Biochemist: What are the two sequences?

Structural biologist: The target is a glyoxalase-like domain protein from Sphingomonadaceae: MLDYSKVFHTGVLVPDLDEAMAFYARTLGLKFAEPFTLEAFPVWTPEAGLKTITNRFTISCEGPVRLELQQGEAGSFFDAAASRGDHVGLWVDEVAGTVDDLTAQGWSVIAAGAAPEERWGPFAYVRPAGGGMVVELASSMLRPAFERWWQGGPLTLD

The starting design is a 63-residue minibinder: SEEEVEFKRKFKEWFLRFQKGRSKEEALEAAEEKLEEAVEEGIISELKARNLLFEMKAISIFR

In silico complex, binder last:
Amino acid sequence: MLDYSKVFHTGVLVPDLDEAMAFYARTLGLKFAEPFTLEAFPVWTPEAGLKTITNRFTISCEGPVRLELQQGEAGSFFDAAASRGDHVGLWVDEVAGTVDDLTAQGWSVIAAGAAPEERWGPFAYVRPAGGGMVVELASSMLRPAFERWWQGGPLTLD
Amino acid sequence: SEEEVEFKRKFKEWFLRFQKGRSKEEALEAAEEKLEEAVEEGIISELKARNLLFEMKAISIFR
């Protein structure tokens, strides 16, 4: 079952990460973690299947709800020109189980970290089938790494 | 570079197959060794190798 109290970020796709960081630092006073480039990022969509893309991203350091900025490869789900990946992000303990619950209740998966037969991977982007807010379900197993990152450390897993 | 791009593609394909039927520890140790070799050969930077290792660890958690 989805627990909306686990919201930790809003996410925005941007055409230029450095420019966006500077803009939000100036206008909203936000500080950002050191940008991280996902070099071999697997992303599944219903339209294209599983693809490997480059995605450069950061997240604001102060909580409880942070601003995530993503500069995705042109033509990918994360391409800012398409503006389909702007979202609210939540920690979930089990991505696949949460997807099962939501799809049974009229939600659809619009992107994920792995194909359906591989049970979605570390994240899934979901939306009500009739339209509505895009929600990212992010595995809470990644939370300690993100916490170290937005506190000034590198983004790593132990 | 074209060499780096080809390495990243082949590395991911190799890892996804190699990790099947092996422990997470065995798969990640082999991945780390391949990444270290690629850095020594100048194919990728240490930073990019570290980022790729993070990505492979994330995949392993969710297999």

Biochemist: Where does the binder sit?

Structural biologist: Its third helix lies along the target's Phe36 to Leu38 strand and the following loop, with Glu39 and Ala40. It also reaches the target's tail around Leu157 and a patch including Pro122, Met141 and Leu142. The first helix meets the target's Glu39 and Thr52. Every structure and binding effect here is computed, not measured.

Biochemist: What does Asn51→Arg do, in the binder's third helix?

Structural biologist: It is predicted to be strongly deleterious. Asn51 rests against the target's Phe36 and hydrogen bonds to the Thr37 backbone. With arginine, no reliable binding pose emerges. Presumably the long, charged side chain cannot fit where a short amide meets the strand.

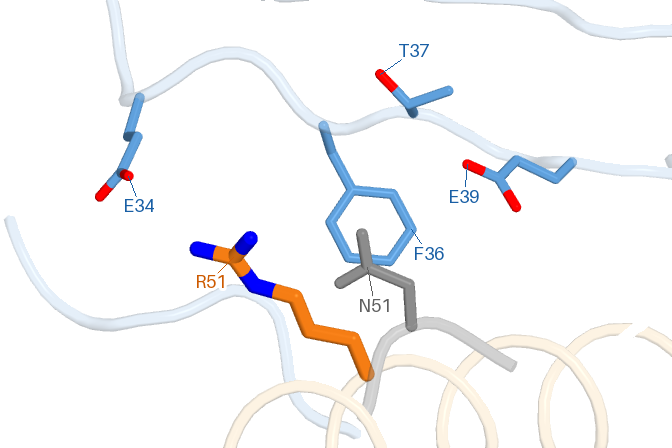
Asn51→Arg beside the target's Glu34, Phe36, Thr37 and Glu39, with the old side chain gray, the new one orange and target residues blue. Only one of the repeated predictions is pictured each time, with dashes for its possible hydrogen bonds; the text counts only contacts that most of the models share.

Biochemist: And Ser60→Thr, near the end of that helix?

Structural biologist: It scores above the starting design and becomes the template, the design on which subsequent changes are made. Neither side chain keeps steady contact with the target. Elsewhere, the binder's Phe54 gains packing on the target's Leu38, while Lys8 loses packing on Glu39, but the contacts don't really explain the gain.

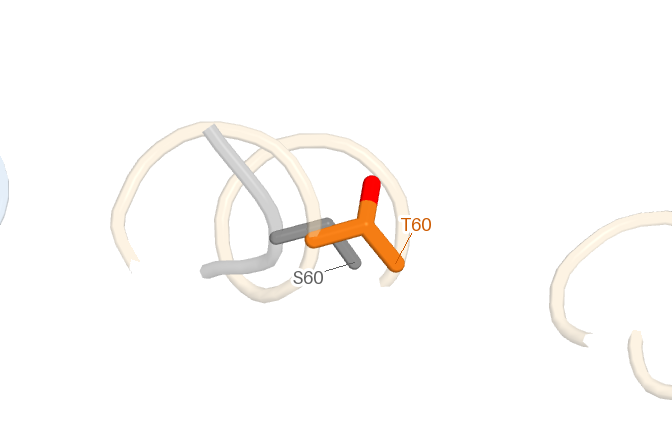
Ser60→Thr, with no target residue close enough to be drawn.

Biochemist: How about Lys12→Phe/Glu55→Val, in the first and third helices?

Structural biologist: The pair is predicted to be strongly beneficial, and both changes enter the template. Lys12 hydrogen bonds to the target's Thr52, whereas phenylalanine packs against Thr52 and Pro42. Glu55 hydrogen bonds to the target's backbone from Glu39 to Phe41; valine gives that up and also touches Pro42. Covering the proline with nonpolar groups may help, as may removing an acid near Glu39, but neither change can be credited separately.

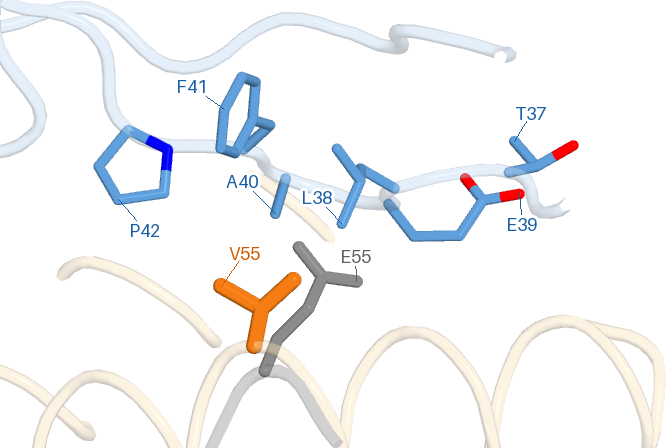
Glu55→Val beside the target's stretch from Thr37 to Pro42.

Biochemist: What happens with Lys57→Ala, in the third helix?

Structural biologist: It scores below the template. Lys57 lies against the target's Leu157 and hydrogen bonds to its backbone, while alanine scarcely reaches it. Losing that hold on the tail probably outweighs the extra packing that appears at the binder's Val55 and Ile59.

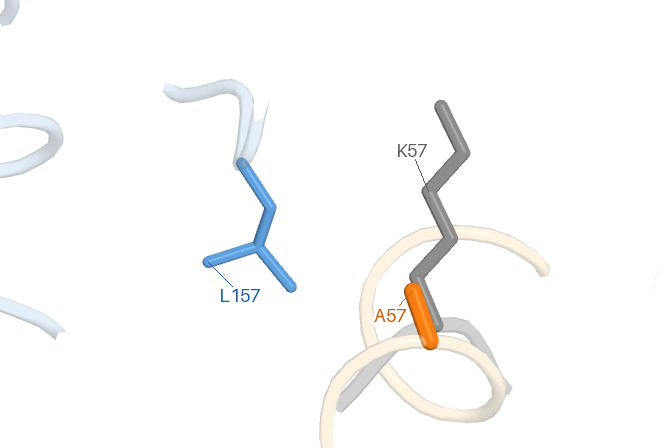
Lys57→Ala beside the target's Leu157.

Biochemist: And Asn51→Asp?

Structural biologist: That scores far below the template. Aspartate still touches the target's Phe36, but loses the Thr37 backbone hydrogen bond and the packing on Thr37 and Glu39. It is about the size of asparagine, yet lacks the donor group and brings negative charge near Glu39. Together with the arginine result, this suggests a need for a compact, neutral donor.

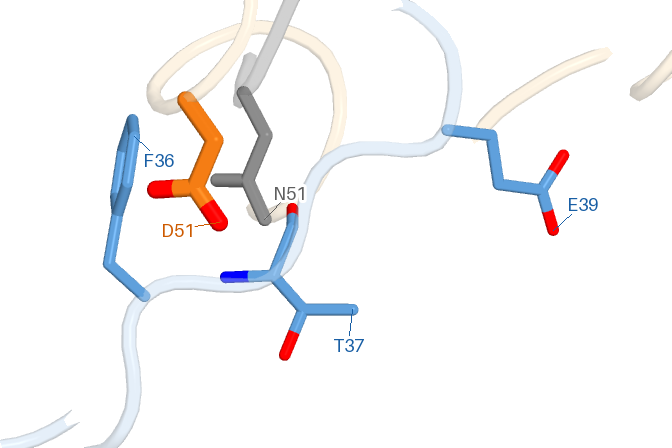
Asn51→Asp beside the target's Phe36, Thr37 and Glu39.

Biochemist: What about Phe54→Met, one turn along?

Structural biologist: It is predicted to be deleterious. The ring packs against the target's Phe36 and Leu38 on the strand and Leu155, Thr156 and Leu157 on the tail. Methionine loses Leu38 and Thr156. Though hydrophobic, its slim, flexible chain seems to fill this space less well.

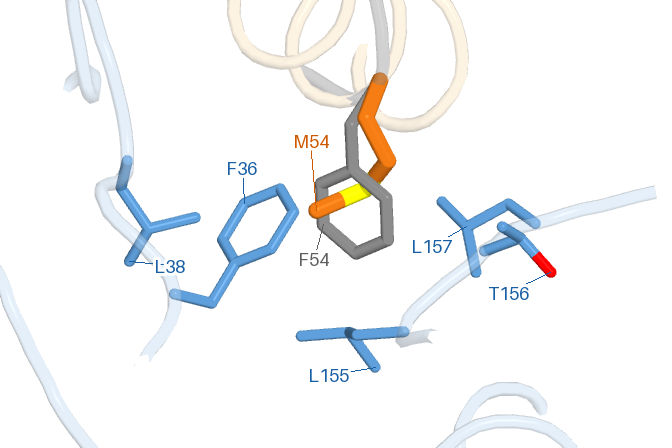
Phe54→Met among the target's Phe36, Leu38, Leu155, Thr156 and Leu157.

Biochemist: How does Leu52→Gln fare, in the same helix?

Structural biologist: It scores far below the template. Leucine rests on the target's Glu39 and Ala40; glutamine meets Leu38 instead, and the whole binder shifts. The binder's Asn51 and Phe54 each lose some packing on the strand. A nonpolar side chain here may help seat the helix.

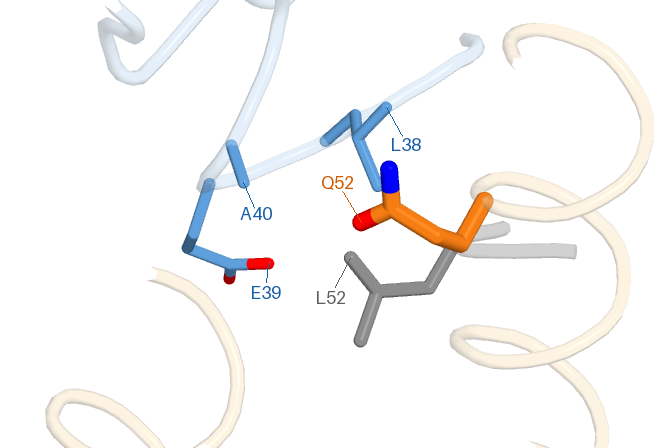
Leu52→Gln beside the target's Leu38, Glu39 and Ala40.

Biochemist: What does Lys8→Leu do, in the first helix?

Structural biologist: It is predicted to be beneficial and joins the template. Lysine forms a salt bridge with the target's Glu39 and a hydrogen bond to Thr54, whereas leucine simply packs on Glu39. The binder's Val5 and Arg9 now also pack there, with Arg9 hydrogen bonding to the Glu39 backbone. That new fit may more than repay the lost polar contacts and some lost packing along the third helix.

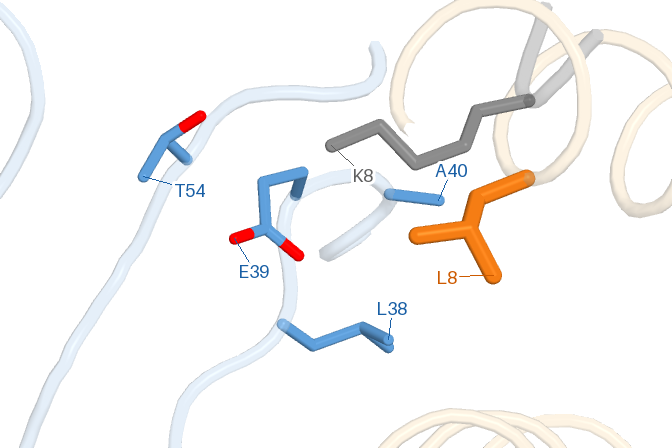
Lys8→Leu beside the target's Leu38, Glu39, Ala40 and Thr54.

Biochemist: And Lys24→Leu, in the second helix?

Structural biologist: This mutant scores below the template. Neither residue touches the target consistently. The binder's Phe62 loses the target's Leu142, while Val55 and Ala58 gain contacts, so the interface offers no clear explanation.

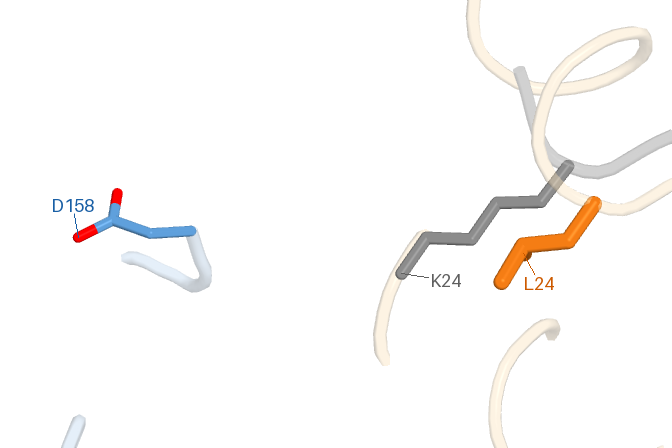
Lys24→Leu with the target's Asp158.

Biochemist: What about Phe54→Trp/Val55→Lys, side by side in the third helix?

Structural biologist: Together they are predicted to be strongly deleterious. In the template, Phe54 sits between the target's Phe36 and tail, and Val55 covers Leu38 and Pro42. The mutant cannot be placed on the target with confidence. Tryptophan may be too bulky, or lysine may put charge on a nonpolar patch; the pair doesn't tell us which.

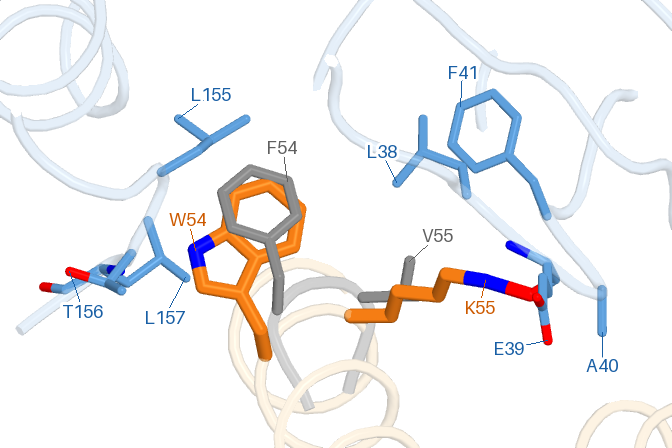
Phe54→Trp/Val55→Lys beside the target's Leu38 to Phe41 and Leu155 to Leu157.

Biochemist: And Phe54→Lys on its own?

Structural biologist: It scores far below the template. The binder adopts a different pose, in which lysine touches the target's Leu28 and hydrogen bonds to its backbone. The ring's contacts with Phe36 and the tail are gone, probably because that hydrophobic space is costly for a charged group to enter.

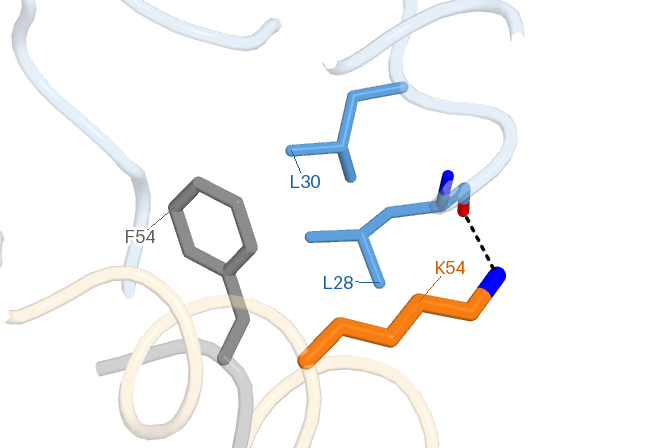
Phe54→Lys near the target's Leu28 and Leu30, with the old binder laid onto the mutant's pose.

Biochemist: What does Lys48→Ile do, earlier in that helix?

Structural biologist: The change is predicted to be deleterious. In the current template, Lys48 packs against the target's Glu39 and forms a salt bridge with it. Isoleucine only grazes Thr37 to Glu39, and the binder's Arg9 loses packing on Glu39 and Ile53. Unlike position 8, this one appears to need lysine's reach or charge.

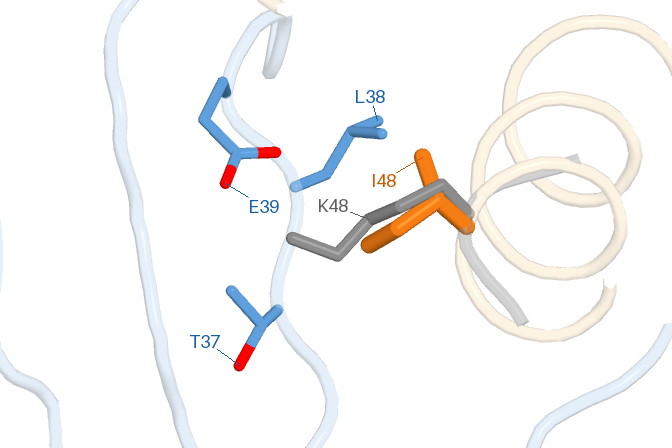
Lys48→Ile beside the target's Thr37, Leu38 and Glu39.

Biochemist: How about Leu52→Gln/Lys57→Tyr?

Structural biologist: That combination scores far below the template. Gln52 keeps the contact leucine now makes with the target's Leu38 and adds a hydrogen bond to the Ala40 backbone. Tyr57 still packs on the target's Leu157 but loses the backbone hydrogen bond. Glutamine alone carries a large predicted penalty on the earlier template, so it could account for much of this; tyrosine's share is unknown.

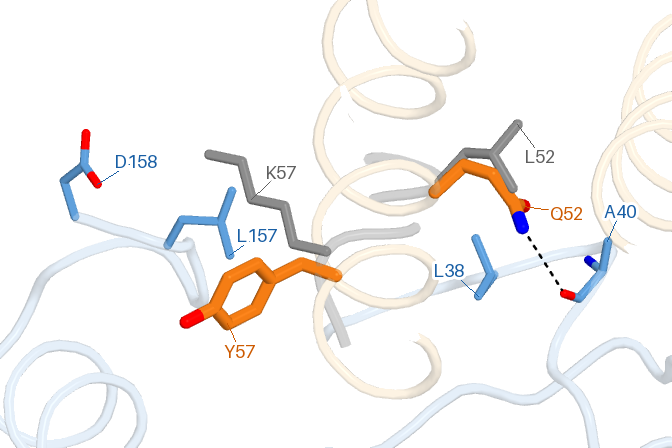
Leu52→Gln/Lys57→Tyr beside the target's Leu38, Ala40, Leu157 and Asp158.

Biochemist: What happens with Lys20→Arg, in a binder loop?

Structural biologist: It is predicted to be neutral, so the template keeps lysine. Lysine only brushes the target's Glu118, while arginine forms a salt bridge with it. An ion pair at the edge of an interface competes with water, which may be why it adds nothing evident.

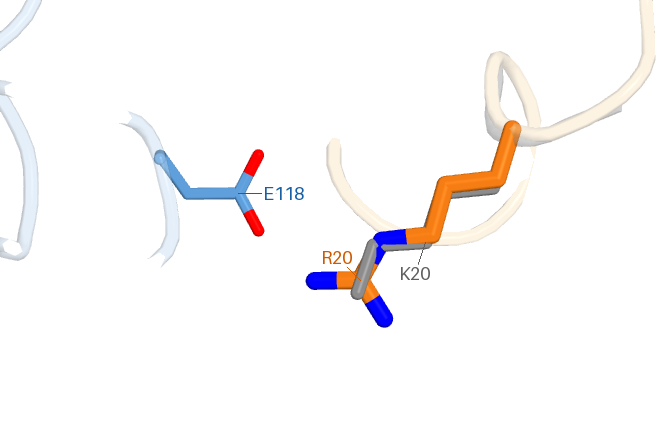
Lys20→Arg beside the target's Glu118.

Biochemist: And Lys57→Leu?

Structural biologist: It scores below the template. Leucine preserves packing on the target's Leu157 but cannot hydrogen bond to its backbone. The binder's Arg50 also loses its salt bridge to the target's Glu34. Alanine, tyrosine and leucine at 57 all lose the Leu157 bond, suggesting that packing alone is not enough.

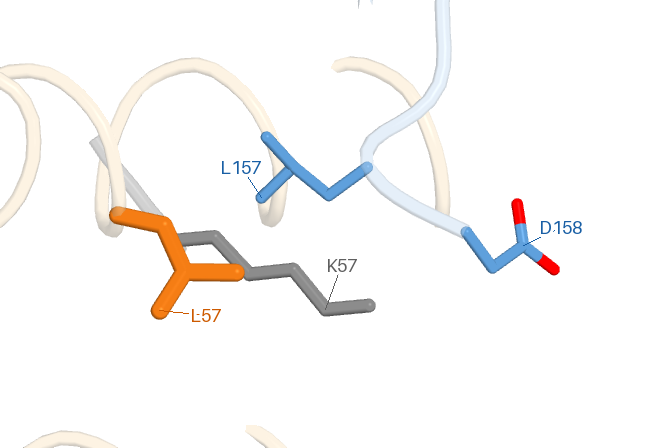
Lys57→Leu beside the target's Leu157 and Asp158.

Biochemist: What about its neighbor, with Ala58→Phe?

Structural biologist: That is predicted to be strongly deleterious. Alanine hardly touches the target's Leu157, whereas phenylalanine reaches Phe41, Pro122, Phe123, Leu142 and Leu157. But the binder's Val5 and Leu8 lose their packing on the target's Glu39, and Arg9 its backbone hydrogen bond. The ring may act as a wedge, gaining local contact at the first helix's expense.

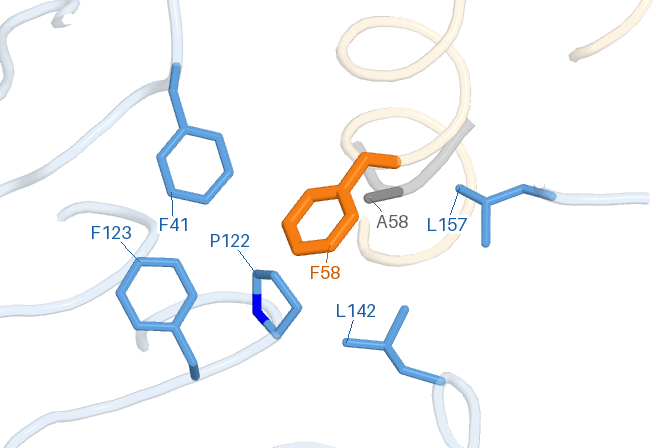
Ala58→Phe among the target's Phe41, Pro122, Phe123, Leu142 and Leu157.

Biochemist: How does Phe12→Tyr fare, in the first helix?

Structural biologist: It scores about level with the template, which retains phenylalanine. Tyrosine keeps the contacts with the target's Pro42 and Thr52, though not Leu50. The shared ring seems to do the work, with the hydroxyl merely tolerated.

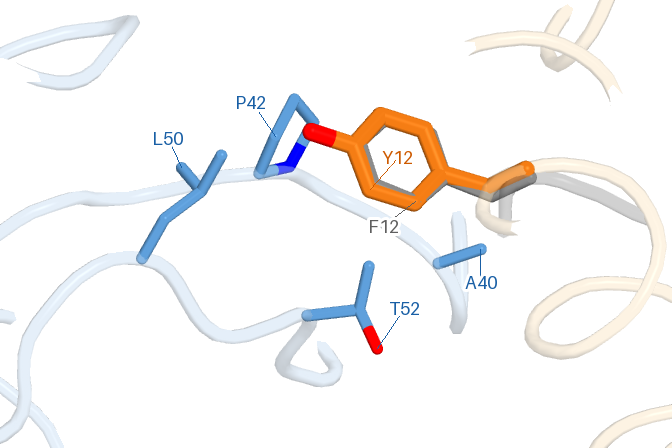
Phe12→Tyr beside the target's Ala40, Pro42, Leu50 and Thr52.

Biochemist: And Arg50→Val, in the third helix?

Structural biologist: It is predicted to be deleterious. Arginine forms a salt bridge with the target's Glu34 and lies along Pro154 and Thr156. Valine makes only glancing contact with Thr156. It loses both charge and length, and either could matter.

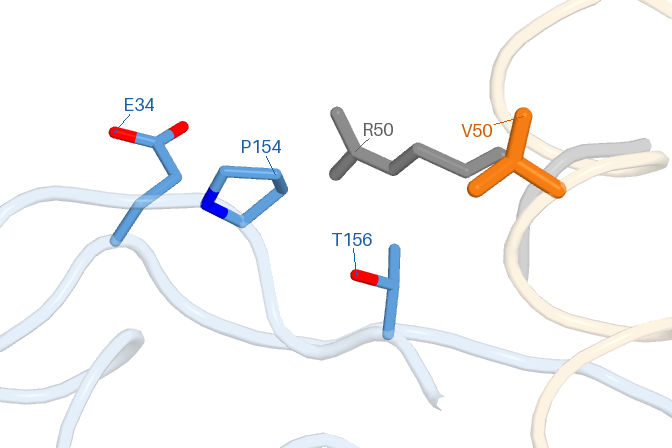
Arg50→Val beside the target's Glu34, Pro154 and Thr156.

Biochemist: What does Lys20→Ser do?

Structural biologist: It scores below the template. Lysine's faint contact with the target's Glu118 disappears, and elsewhere the binder's Leu8 loses Glu39 and Phe62 loses Leu142. Since arginine is tolerated, a positive charge here may help even without a salt bridge, though that is a tentative reading.

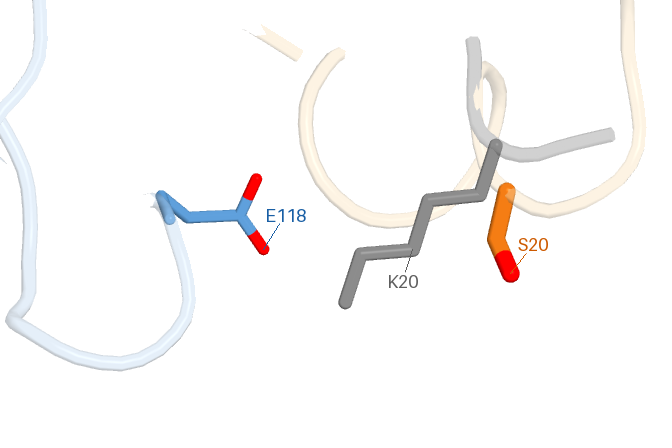
Lys20→Ser near the target's Glu118.

Biochemist: Which design comes out best overall?

Structural biologist: The template carrying Lys8→Leu/Lys12→Phe/Glu55→Val/Ser60→Thr. It scores far above the starting design, and its interface is predicted with confidence.

Its sequence is: SEEEVEFLRKFFEWFLRFQKGRSKEEALEAAEEKLEEAVEEGIISELKARNLLFVMKAITIFR

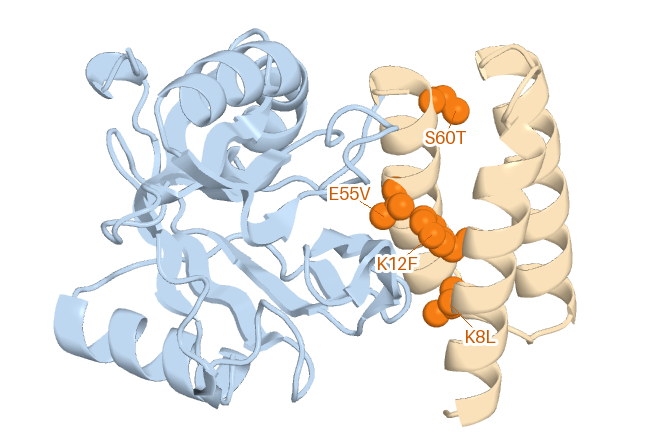
The whole final complex, with the target pale blue, the binder pale orange and side chains that differ from the start as orange spheres.

Biochemist: So what does this target want from a binder?

Structural biologist: The predictions favor a third helix with a hydrophobic center and specific polar contacts around it. The binder's Phe54 spans the target's Phe36 and tail, Leu52 and Val55 cover Leu38, and Val55 and an aromatic ring at 12 meet Pro42. Asn51 and Lys57 hydrogen bond to the target's backbone at Thr37 and Leu157.

Around these, the predictions favor long, basic side chains: the binder's Lys48 facing the target's Glu39, Arg50 facing Glu34, and lysine or arginine at 20 near Glu118. Leucine is preferred to lysine at 8, and threonine to serine at 60. The binder's Arg9 reaches the target's Glu39 and Glu73, while Ile61 and Phe62 cover the patch around Met141, although no mutant tests these positions.

Biochemist: And what should a design avoid?

Structural biologist: The predictions argue against a charge at the binder's 51 or 54, a slimmer side chain at 54, glutamine at 52, a bulky ring at 58, and giving up the basic residues at 20, 24, 48, 50 or 57. They favor keeping both helices seated on the target over adding contacts at any one position.